# Designing a minibinder against a mycobacterial recombinase

The target is a tyrosine-type recombinase/integrase from Mycobacterium.

Target sequence: YPKQPPRPAGDDVWQAALAKADRRIELMIRLAGEAGLRRAEAAQAHTGDLMDGGLLLVHGKGGKRRIVPISDYLAALIRDTPHGYLFPNGTGGHLTAEHVGKLVSRALPGDAT

Starting binder sequence: MISFDEMNELHHEFQAQYQDRLLELIRNYGVDSPEFRRLLDEFHREHRELMRFIRRNWGNDDDDDE

This is the structural model for those sequences.
Amino acid sequence: YPKQPPRPAGDDVWQAALAKADRRIELMIRLAGEAGLRRAEAAQAHTGDLMDGGLLLVHGKGGKRRIVPISDYLAALIRDTPHGYLFPNGTGGHLTAEHVGKLVSRALPGDAT
Amino acid sequence: MISFDEMNELHHEFQAQYQDRLLELIRNYGVDSPEFRRLLDEFHREHRELMRFIRRNWGNDDDDDE
Repeated sequence: YPKQPPRPAGDDVWQAALAKADRRIELMIRLAGEAGLRRAEAAQAHTGDLMDGGLLLVHGKGGKRRIVPISDYLAALIRDTPHGYLFPNGTGGHLTAEHVGKLVSRALPGDAT
Repeated sequence: MISFDEMNELHHEFQAQYQDRLLELIRNYGVDSPEFRRLLDEFHREHRELMRFIRRNWGNDDDDDE
């Protein structure tokens, strides 16, 4: 009978990264990897961007906006975040896109580990 | 092999296919409508396949071509 290829190693990489991530890093991985946010978009993400109907409003460069359906799990992670930026810098703003990018790259071992 | 930037491109191309239709259904039917729920179901099914593709090919140097 026909053979399927082995389960891709990438599944294990993603599962391992999510399993060891703290809450902030898991949220970053899911926003970037699951919801497809660019580093700058994830960095500026805000609890107010969560819309009814399981939708996330994403604010792109140049004022472009798009609507991204997200999983119930990711929506719950956002909803459980204190009102404000998802990744606060501690001075009223949010982390930089570069900082978010470094954190995500280190957390997904296929890229940085 | 899929890098972070390639993953972003795949997601954005995937999402772009749905933008006009999502916006139209939200405005014309609302998020509680069966029309919107059917589009969401389609999106999530296709998104799961996209995620399987991304994870299968993530940073992997194996001969995984078919």

Every structure and binding outcome here is a computed prediction, not a measurement.

## Round 1: Asn8Lys, Gln15Tyr, His44Val, Arg55Ile

In the binder's first helix, Asn8 hydrogen-bonds to the backbone of target Leu37, and Gln15 to target Ala35 and Arg66. In its second, His44 touches target Pro69 and Ile70, while Arg55 forms a salt bridge with target Asp11.

Predicted binding is much weaker, and the starting design remains the running best. The variant cannot be placed reliably, so no single mutation can be blamed.

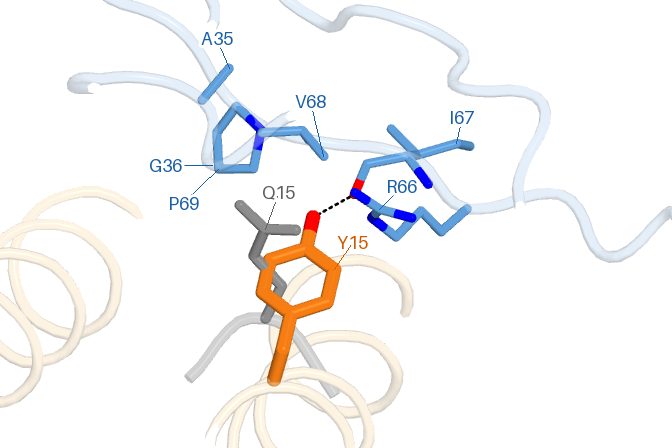
Gln15Tyr near target Ala35, Arg66 and Val68, with the old side chain gray, the new one orange and target residues blue. Throughout, dashed lines are the polar contacts of just the one model drawn; the discussion ignores those that don't recur across predictions.

## Round 2: Val31Glu, Arg55Leu, Trp58Tyr

Binder Val31, between the helices, meets target Asp52 and Gly53. Arg55 and Trp58 both lie against target Trp14, with Trp58 also reaching target Leu108.

The modelled interface deteriorates. Glu31 brings a negative charge close to target Asp52, Leu55 cannot make the salt bridge, and Tyr58 loses target Trp14, as do binder Met7 and Met51. Charge repulsion and poorer hydrophobic burial may both contribute.

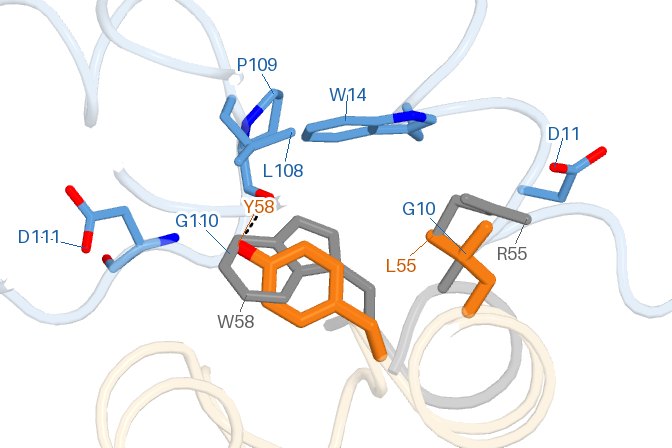
Trp58Tyr and Arg55Leu beside target Asp11, Trp14 and Leu108.

## Round 3: Asn8Gln, His12Phe, His44Phe, Arg55Asp

Binder Asn8 and His12 flank target Arg38, with His12 also touching target Arg66. His44 sits by target Pro69, and Arg55 pairs with target Asp11.

Predicted binding is essentially unchanged, so the running best stands. Gln8 loses the backbone hydrogen bond, Phe12 keeps only target Arg66, Phe44 retains the histidine's partners, and Asp55 turns to target Gly10 and Val13. The lost bond and salt bridge thus appear dispensable, unless other changes compensate.

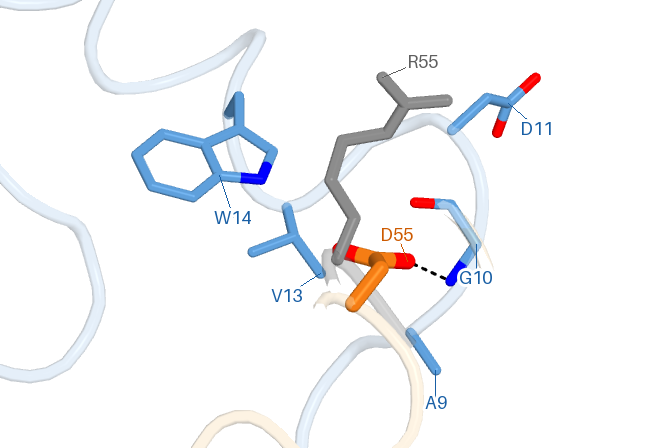
Arg55Asp near target Gly10, Asp11, Val13 and Trp14.

## Round 4: Asp5Phe, Leu23Tyr, Phe43Lys, Gly59Tyr

Binder Asp5 forms a salt bridge with target Arg39. Leu23 and Phe43 rest against target Ile67 and Pro69 respectively, and Gly59 grazes target Gly110.

The modelled interface deteriorates sharply, leaving no dependable binding arrangement. Putting a charged lysine against a nonpolar proline is one plausible cause, though the added aromatic bulk could also interfere.

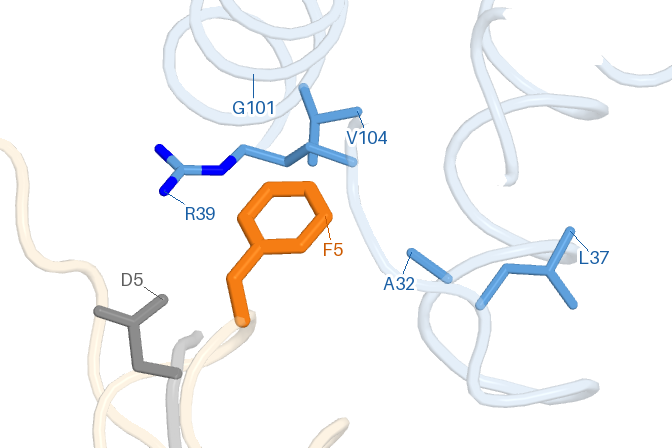
Asp5Phe near target Leu37, Arg39 and Val104.

## Round 5: His12Asp, Leu23Ile, Glu66Gln

Binder His12 lies between target Arg38 and Arg66, and Leu23 touches target Ile67. Glu66, at the end of the binder's tail, has no lasting partner.

Predicted binding is stronger, and all three mutations enter the running best. Asp12 forms a salt bridge with target Arg38, Ile23 only brushes target Ile67, and Gln66 stays free. Elsewhere, binder Phe4 gains target Ser105, while the Asp5 salt bridge and Asn8 hydrogen bond disappear. A carboxylate suits this arginine-rich patch, making Asp12 the likeliest contributor, although it is not tested alone.

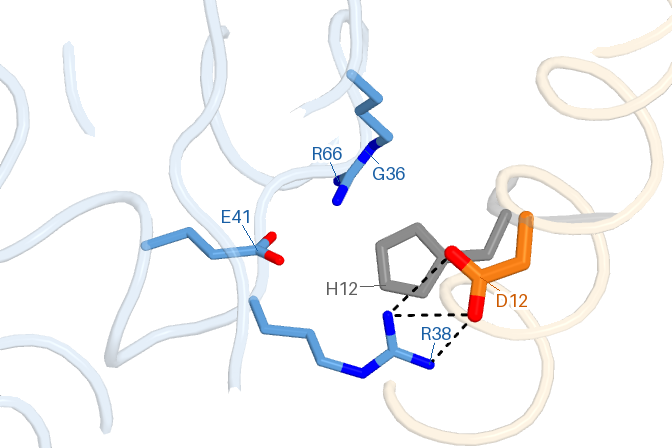
His12Asp beside target Arg38 and Arg66.

## Round 6: His44Phe, Met51Ile, Gly59Val, Asn60Gly

Binder His44 contacts target Pro69 and Ile70, and Met51 spans target Trp14, Gly33 and Glu34. Gly59 skims target Gly110, while Asn60 has no steady partner.

The modelled interface deteriorates. The binder repositions, with Phe44 keeping its neighbours and Val59 and Gly60 making only glancing contacts. Ile51 retains just target Glu34, suggesting that a branched side chain lacks methionine's useful reach.

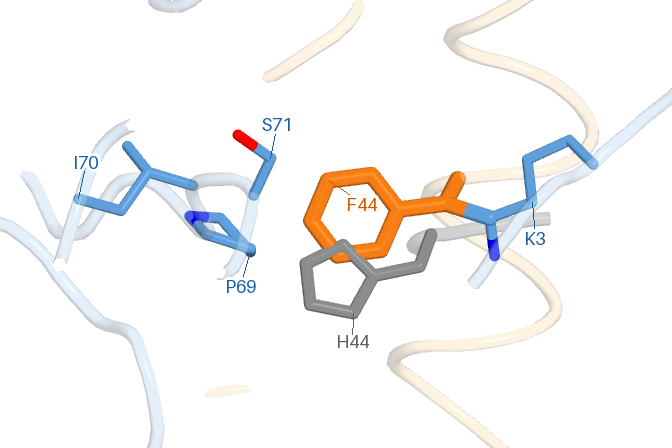
His44Phe beside target Pro69, Ile70 and Ser71.

## Round 7: Phe4Trp, Met7Phe, Gln15Asp

Binder Phe4 nestles against target Val104, Ser105 and Leu108, and Met7 against target Trp14 and Gly33. Gln15 hydrogen-bonds to target Ala35 and Arg66.

Predicted binding weakens. Trp4 spreads further and bonds to the backbone of target Leu108, but Phe7 loses target Trp14. Asp15 forms a salt bridge with target Arg66 while giving up target Ala35 and Val68. The new contacts seemingly fail to make up for the original fit.

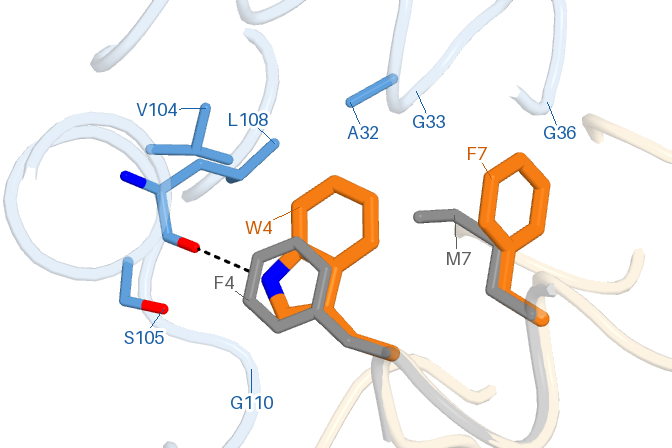
Phe4Trp and Met7Phe near target Gly33, Val104 and Leu108.

## Round 8: Gln15His, Leu40Met, Gly59Ser, Asn60Gly

Besides its hydrogen bonds, binder Gln15 touches target Val68. Leu40 lies against target Pro69, and Gly59 and Asn60 make little or no contact.

The result is weaker predicted binding. His15 preserves the hydrogen bonds, Met40 keeps target Pro69, and Ser59 and Gly60 merely graze the target, so the local contacts offer little explanation. However, the binder moves, and its Met7 and His11 lose interactions with target Gly33.

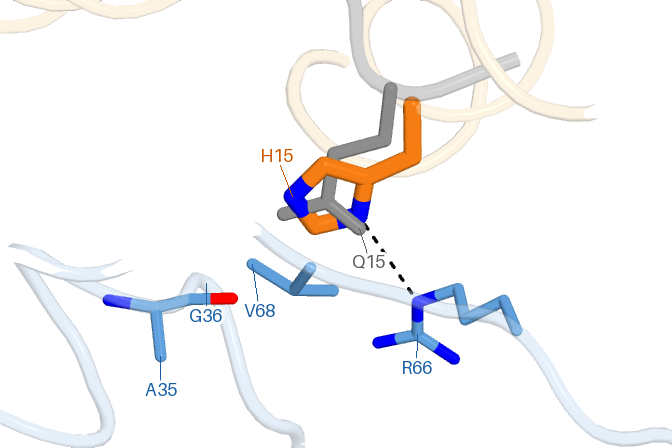
Gln15His among target Ala35, Gly36, Arg66 and Val68.

## Round 9: Met51Gln, Arg55Lys, Asn60Leu, Asp63Lys

Binder Met51 and Arg55 both touch target Trp14, and Arg55 now shares a backbone hydrogen bond with target Asp11. Asn60 and Asp63 have no consistent partners.

The modelled interface deteriorates, even though Gln51 gains a hydrogen bond and Lys55 a salt bridge, both with target Glu34. Leu60 and Lys63 add little. The binder settles differently, with positions 7 and 51 leaving target Trp14, so the polar gains may not repay the lost hydrophobic contact.

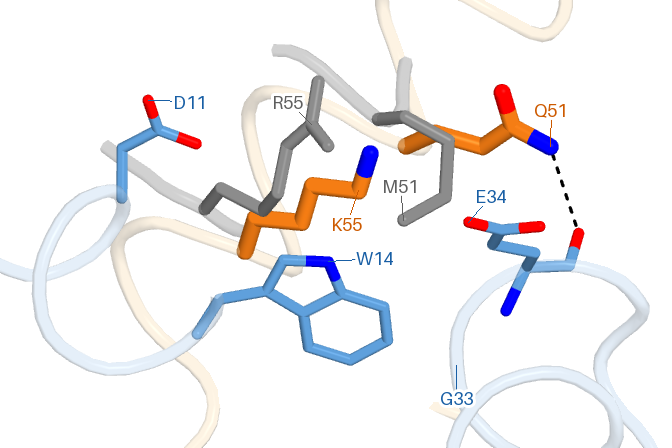
Arg55Lys and Met51Gln near target Asp11, Trp14 and Glu34.

## Round 10: Phe4Leu, Met7His, Trp58Phe, Asn60Thr

Binder Phe4 and Trp58 share target Leu108, while Met7 and Trp58 share target Trp14. Asn60 is unengaged.

Predicted binding is far weaker. In a displaced arrangement, Leu4 and Phe58 have no stable contacts, His7 keeps only target Gly33, and Thr60 brushes target Gly10. Shrinking both aromatic residues probably undermines a shared hydrophobic cluster.

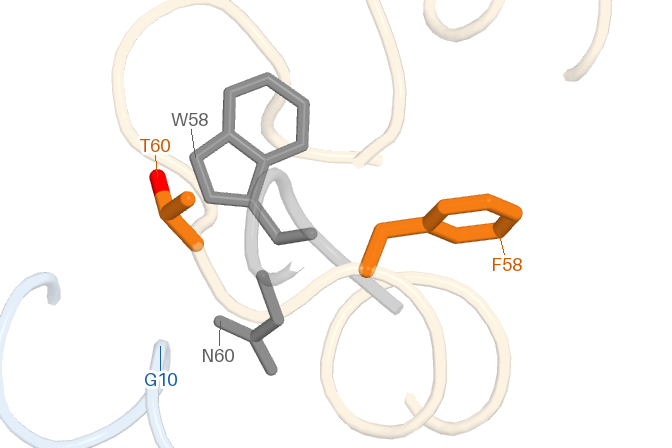
Trp58Phe and Asn60Thr near target Gly10, with the earlier binder overlaid on the variant's position.

## Round 11: Phe4Tyr, Asn8Asp, Arg56Ala

Binder Phe4 occupies the patch around target Val104, Asn8 touches target Arg38, and Arg56 just reaches target Asp11.

The modelled interface deteriorates severely. Asp8 makes a salt bridge with target Arg38, but the binder shifts and neither Tyr4 nor Ala56 holds a contact. Tyrosine's hydroxyl may be hard to accommodate on this largely nonpolar patch.

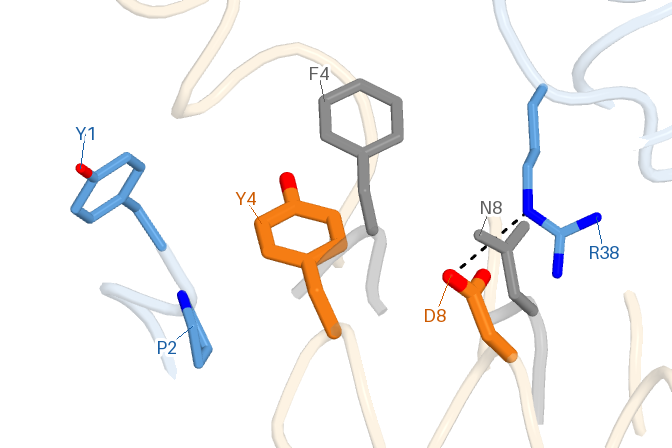
Phe4Tyr and Asn8Asp with target Tyr1, Pro2 and Arg38, the earlier binder overlaid on the variant's position.

## Round 12: Phe4Lys, Gln19Lys, Arg56Asn, Asp63Lys

Binder Phe4 contacts target Val104 and Leu108. Gln19 lies along target Arg66 and hydrogen-bonds to the backbone of target Ile67. Arg56 and Asp63 are peripheral.

Predicted binding falls steeply, and no trustworthy complex emerges. Plausibly, Lys4 is too polar for its patch and Lys19 is repelled by target Arg66.

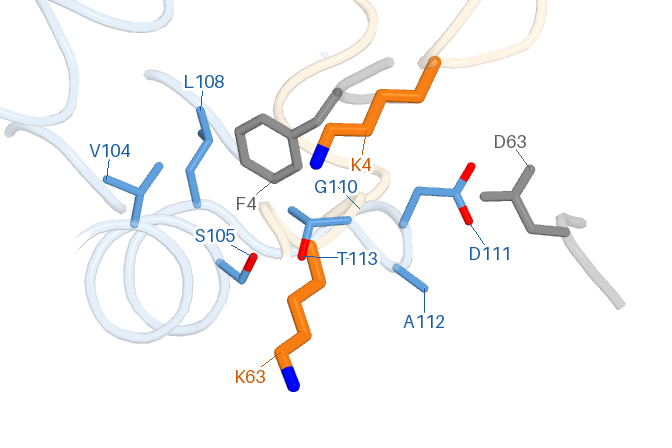
Phe4Lys and Asp63Lys overlaid on the earlier complex near target Val104, Leu108 and Asp111.

## Round 13: Phe4Leu, Leu22Lys, Phe43Tyr

Binder Phe4 reaches target Leu108, while Leu22 and Phe43, from opposite helices, converge on target Pro69.

Here the modelled interface deteriorates greatly. Leu4 keeps target Val104 and Ser105 but falls short of Leu108. Lys22 and Tyr43 still touch target Pro69, and Lys22 bonds to the backbone of target Ile67. Extra polarity around the proline may be costly, but the contacts do not fully explain so large a decline.

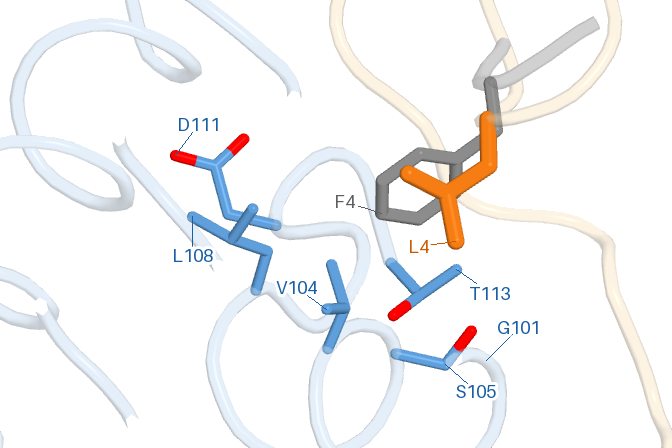
Phe4Leu beside target Val104, Ser105 and Leu108.

## Round 14: Asn8Tyr, Ile26Val, His44Phe, Asn60Gly

Binder Asn8 touches only target Arg38, Ile26 meets target Leu55, and His44 lies on target Pro69 and Ile70. Asn60 remains free.

The modelled interface improves, and all four mutations join the running best. Tyr8 covers target Ala32, Gly36, Leu37 and Arg38, and neighbouring Glu9 gains a salt bridge with that arginine. Phe44 extends to target Ser71, while Val26 and Gly60 make only light contact.

Tyr8 is the likeliest contributor, since a flat ring can lie over small residues and exposed backbone. Phe44 and Gly60 have both appeared in variants that did not improve, though nothing here is isolated.

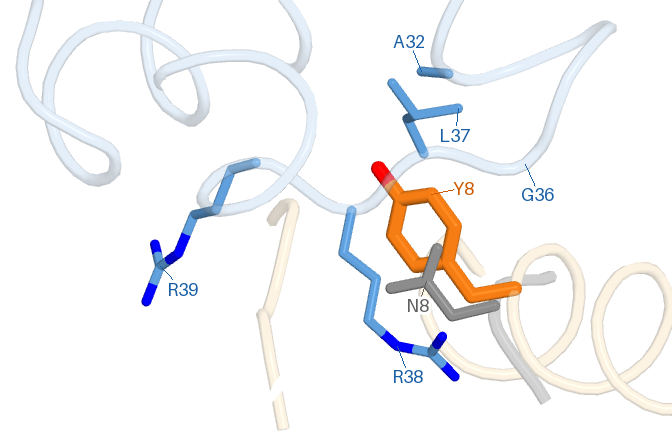
Asn8Tyr beside target Ala32, Gly36, Leu37 and Arg38.

## Round 15: Tyr8Lys, Phe43Met, Arg56Thr

Binder Tyr8 covers the surface around target Gly36 and Arg38, Phe43 meets target Pro69, and Arg56 now touches target Pro8.

Predicted binding is much weaker, with no reliable placement of the binder. As in round 1, lysine at position 8 would face target Arg38, so repulsion is a reasonable suspect, alongside the loss of both aromatic rings.

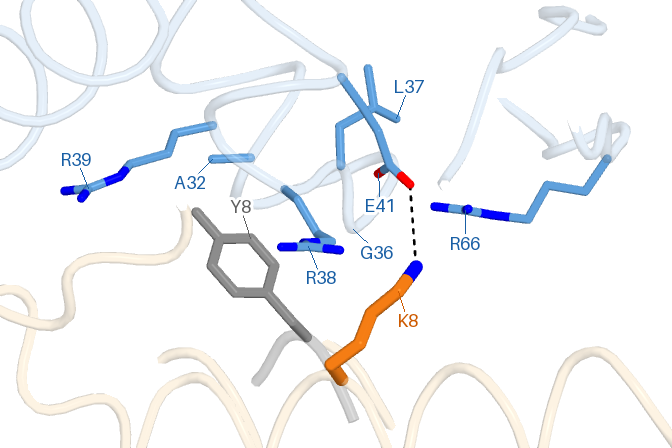
Tyr8Lys near target Gly36, Arg38 and Arg39.

## Round 16: Gln15His, Ile23Asn, His47Thr

Binder Gln15 hydrogen-bonds to target Ala35 and Arg66, and His47 to the backbone of target Glu34. Ile23 lightly touches target Ile67.

The modelled interface deteriorates. His15 and Thr47 stay in contact but lose their hydrogen bonds, Asn23 remains marginal, and Tyr8 covers less surface. Since histidine kept its bonds in round 8, it can apparently mimic glutamine here, but not dependably.

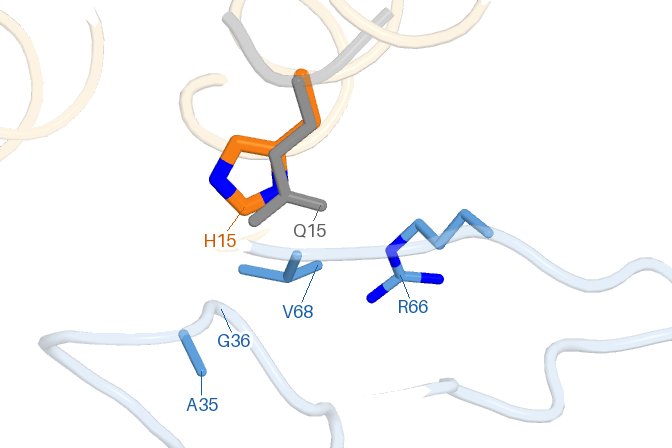
Gln15His near target Ala35, Arg66 and Val68.

## Round 17: Tyr8Thr, Trp58Ala, Asp61Ser, Asp65Tyr

Binder Tyr8 spans target Ala32 to Arg38, and Trp58 contacts target Gly10, Trp14 and Leu108. In the tail, Asp61 hydrogen-bonds to target Ser105, and Asp65 touches target Arg39.

Predicted binding drops heavily. The binder moves, Thr8 retains only target Leu37 and Arg38, and the other three new residues lose contact. Small side chains presumably cannot replace the surface the rings covered.

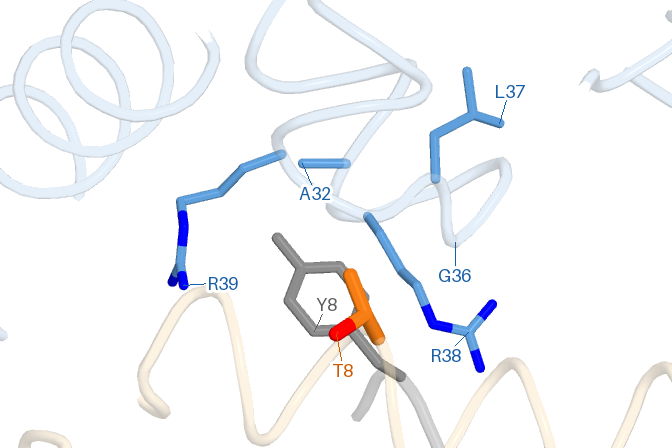
Tyr8Thr beside target Ala32, Gly36, Leu37 and Arg38.

## Round 18: Met51Gln, Arg52Met, Arg55Leu

Binder Met51 and Arg55 lie against target Trp14, with Arg55 also near the like-charged target Arg30. Arg52 has no steady partner.

Predicted binding is weaker. Leu55 removes the like-charge pairing and keeps target Trp14, and Met52 stays free. However, Gln51 pulls away from that tryptophan, as do binder Met7 and Trp58, again suggesting that this hydrophobic cluster matters.

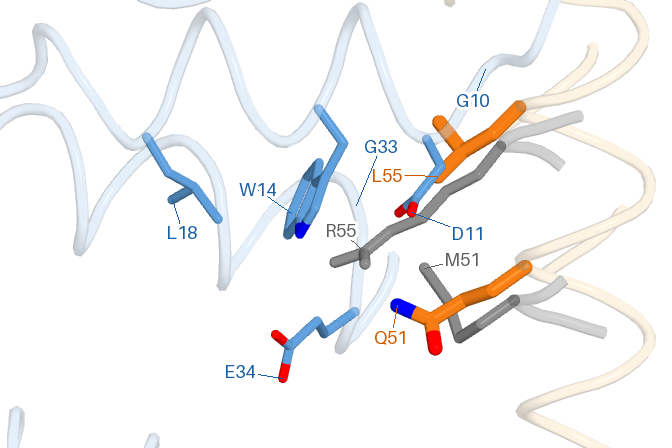
Arg55Leu and Met51Gln near target Gly10, Trp14 and Glu34.

## The final design

The best design overall comes from round 14 and carries Asn8Tyr, His12Asp, Leu23Ile, Ile26Val, His44Phe, Asn60Gly and Glu66Gln. Its predicted binding is far stronger than that of the start, and its interface is modelled with confidence.

Final binder sequence: MISFDEMYELHDEFQAQYQDRLIELVRNYGVDSPEFRRLLDEFFREHRELMRFIRRNWGGDDDDDQ

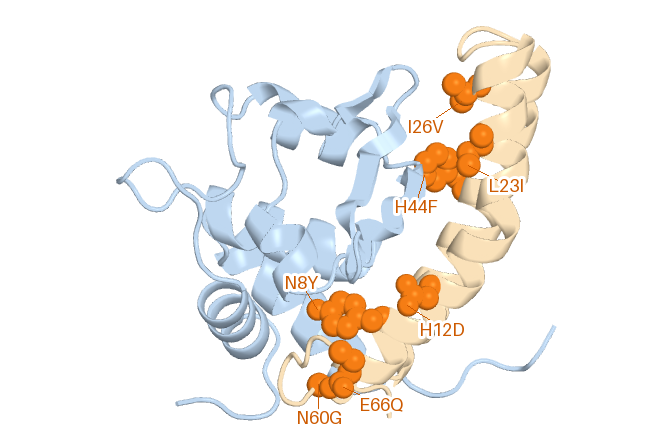
The whole final complex, with the target pale blue, the binder pale orange and side chains that differ from the start as orange spheres.

## What this target wants

The predictions favor a hydrophobic cluster of binder Phe4, Met7, Met51 and Trp58 over target Trp14, Val104 and Leu108. They also favor nonpolar Leu22, Leu40, Phe43 and Phe44 around target Pro69. Every variant replacing Phe4, Met51, Trp58 or Phe43 fares worse, though always with other mutations present.

Near target Arg38, the preferred combination is an aromatic ring at binder position 8 and acidic residues at 9 and 12. Binder His11, Gln15, Gln19 and His47 supply hydrogen bonds to the target's backbone, and glutamine appears to fit position 15 best.

The predictions disfavor lysine facing the target's arginines or nonpolar patches, smaller replacements for the central aromatic residues, and new salt bridges gained at the expense of contact with target Trp14.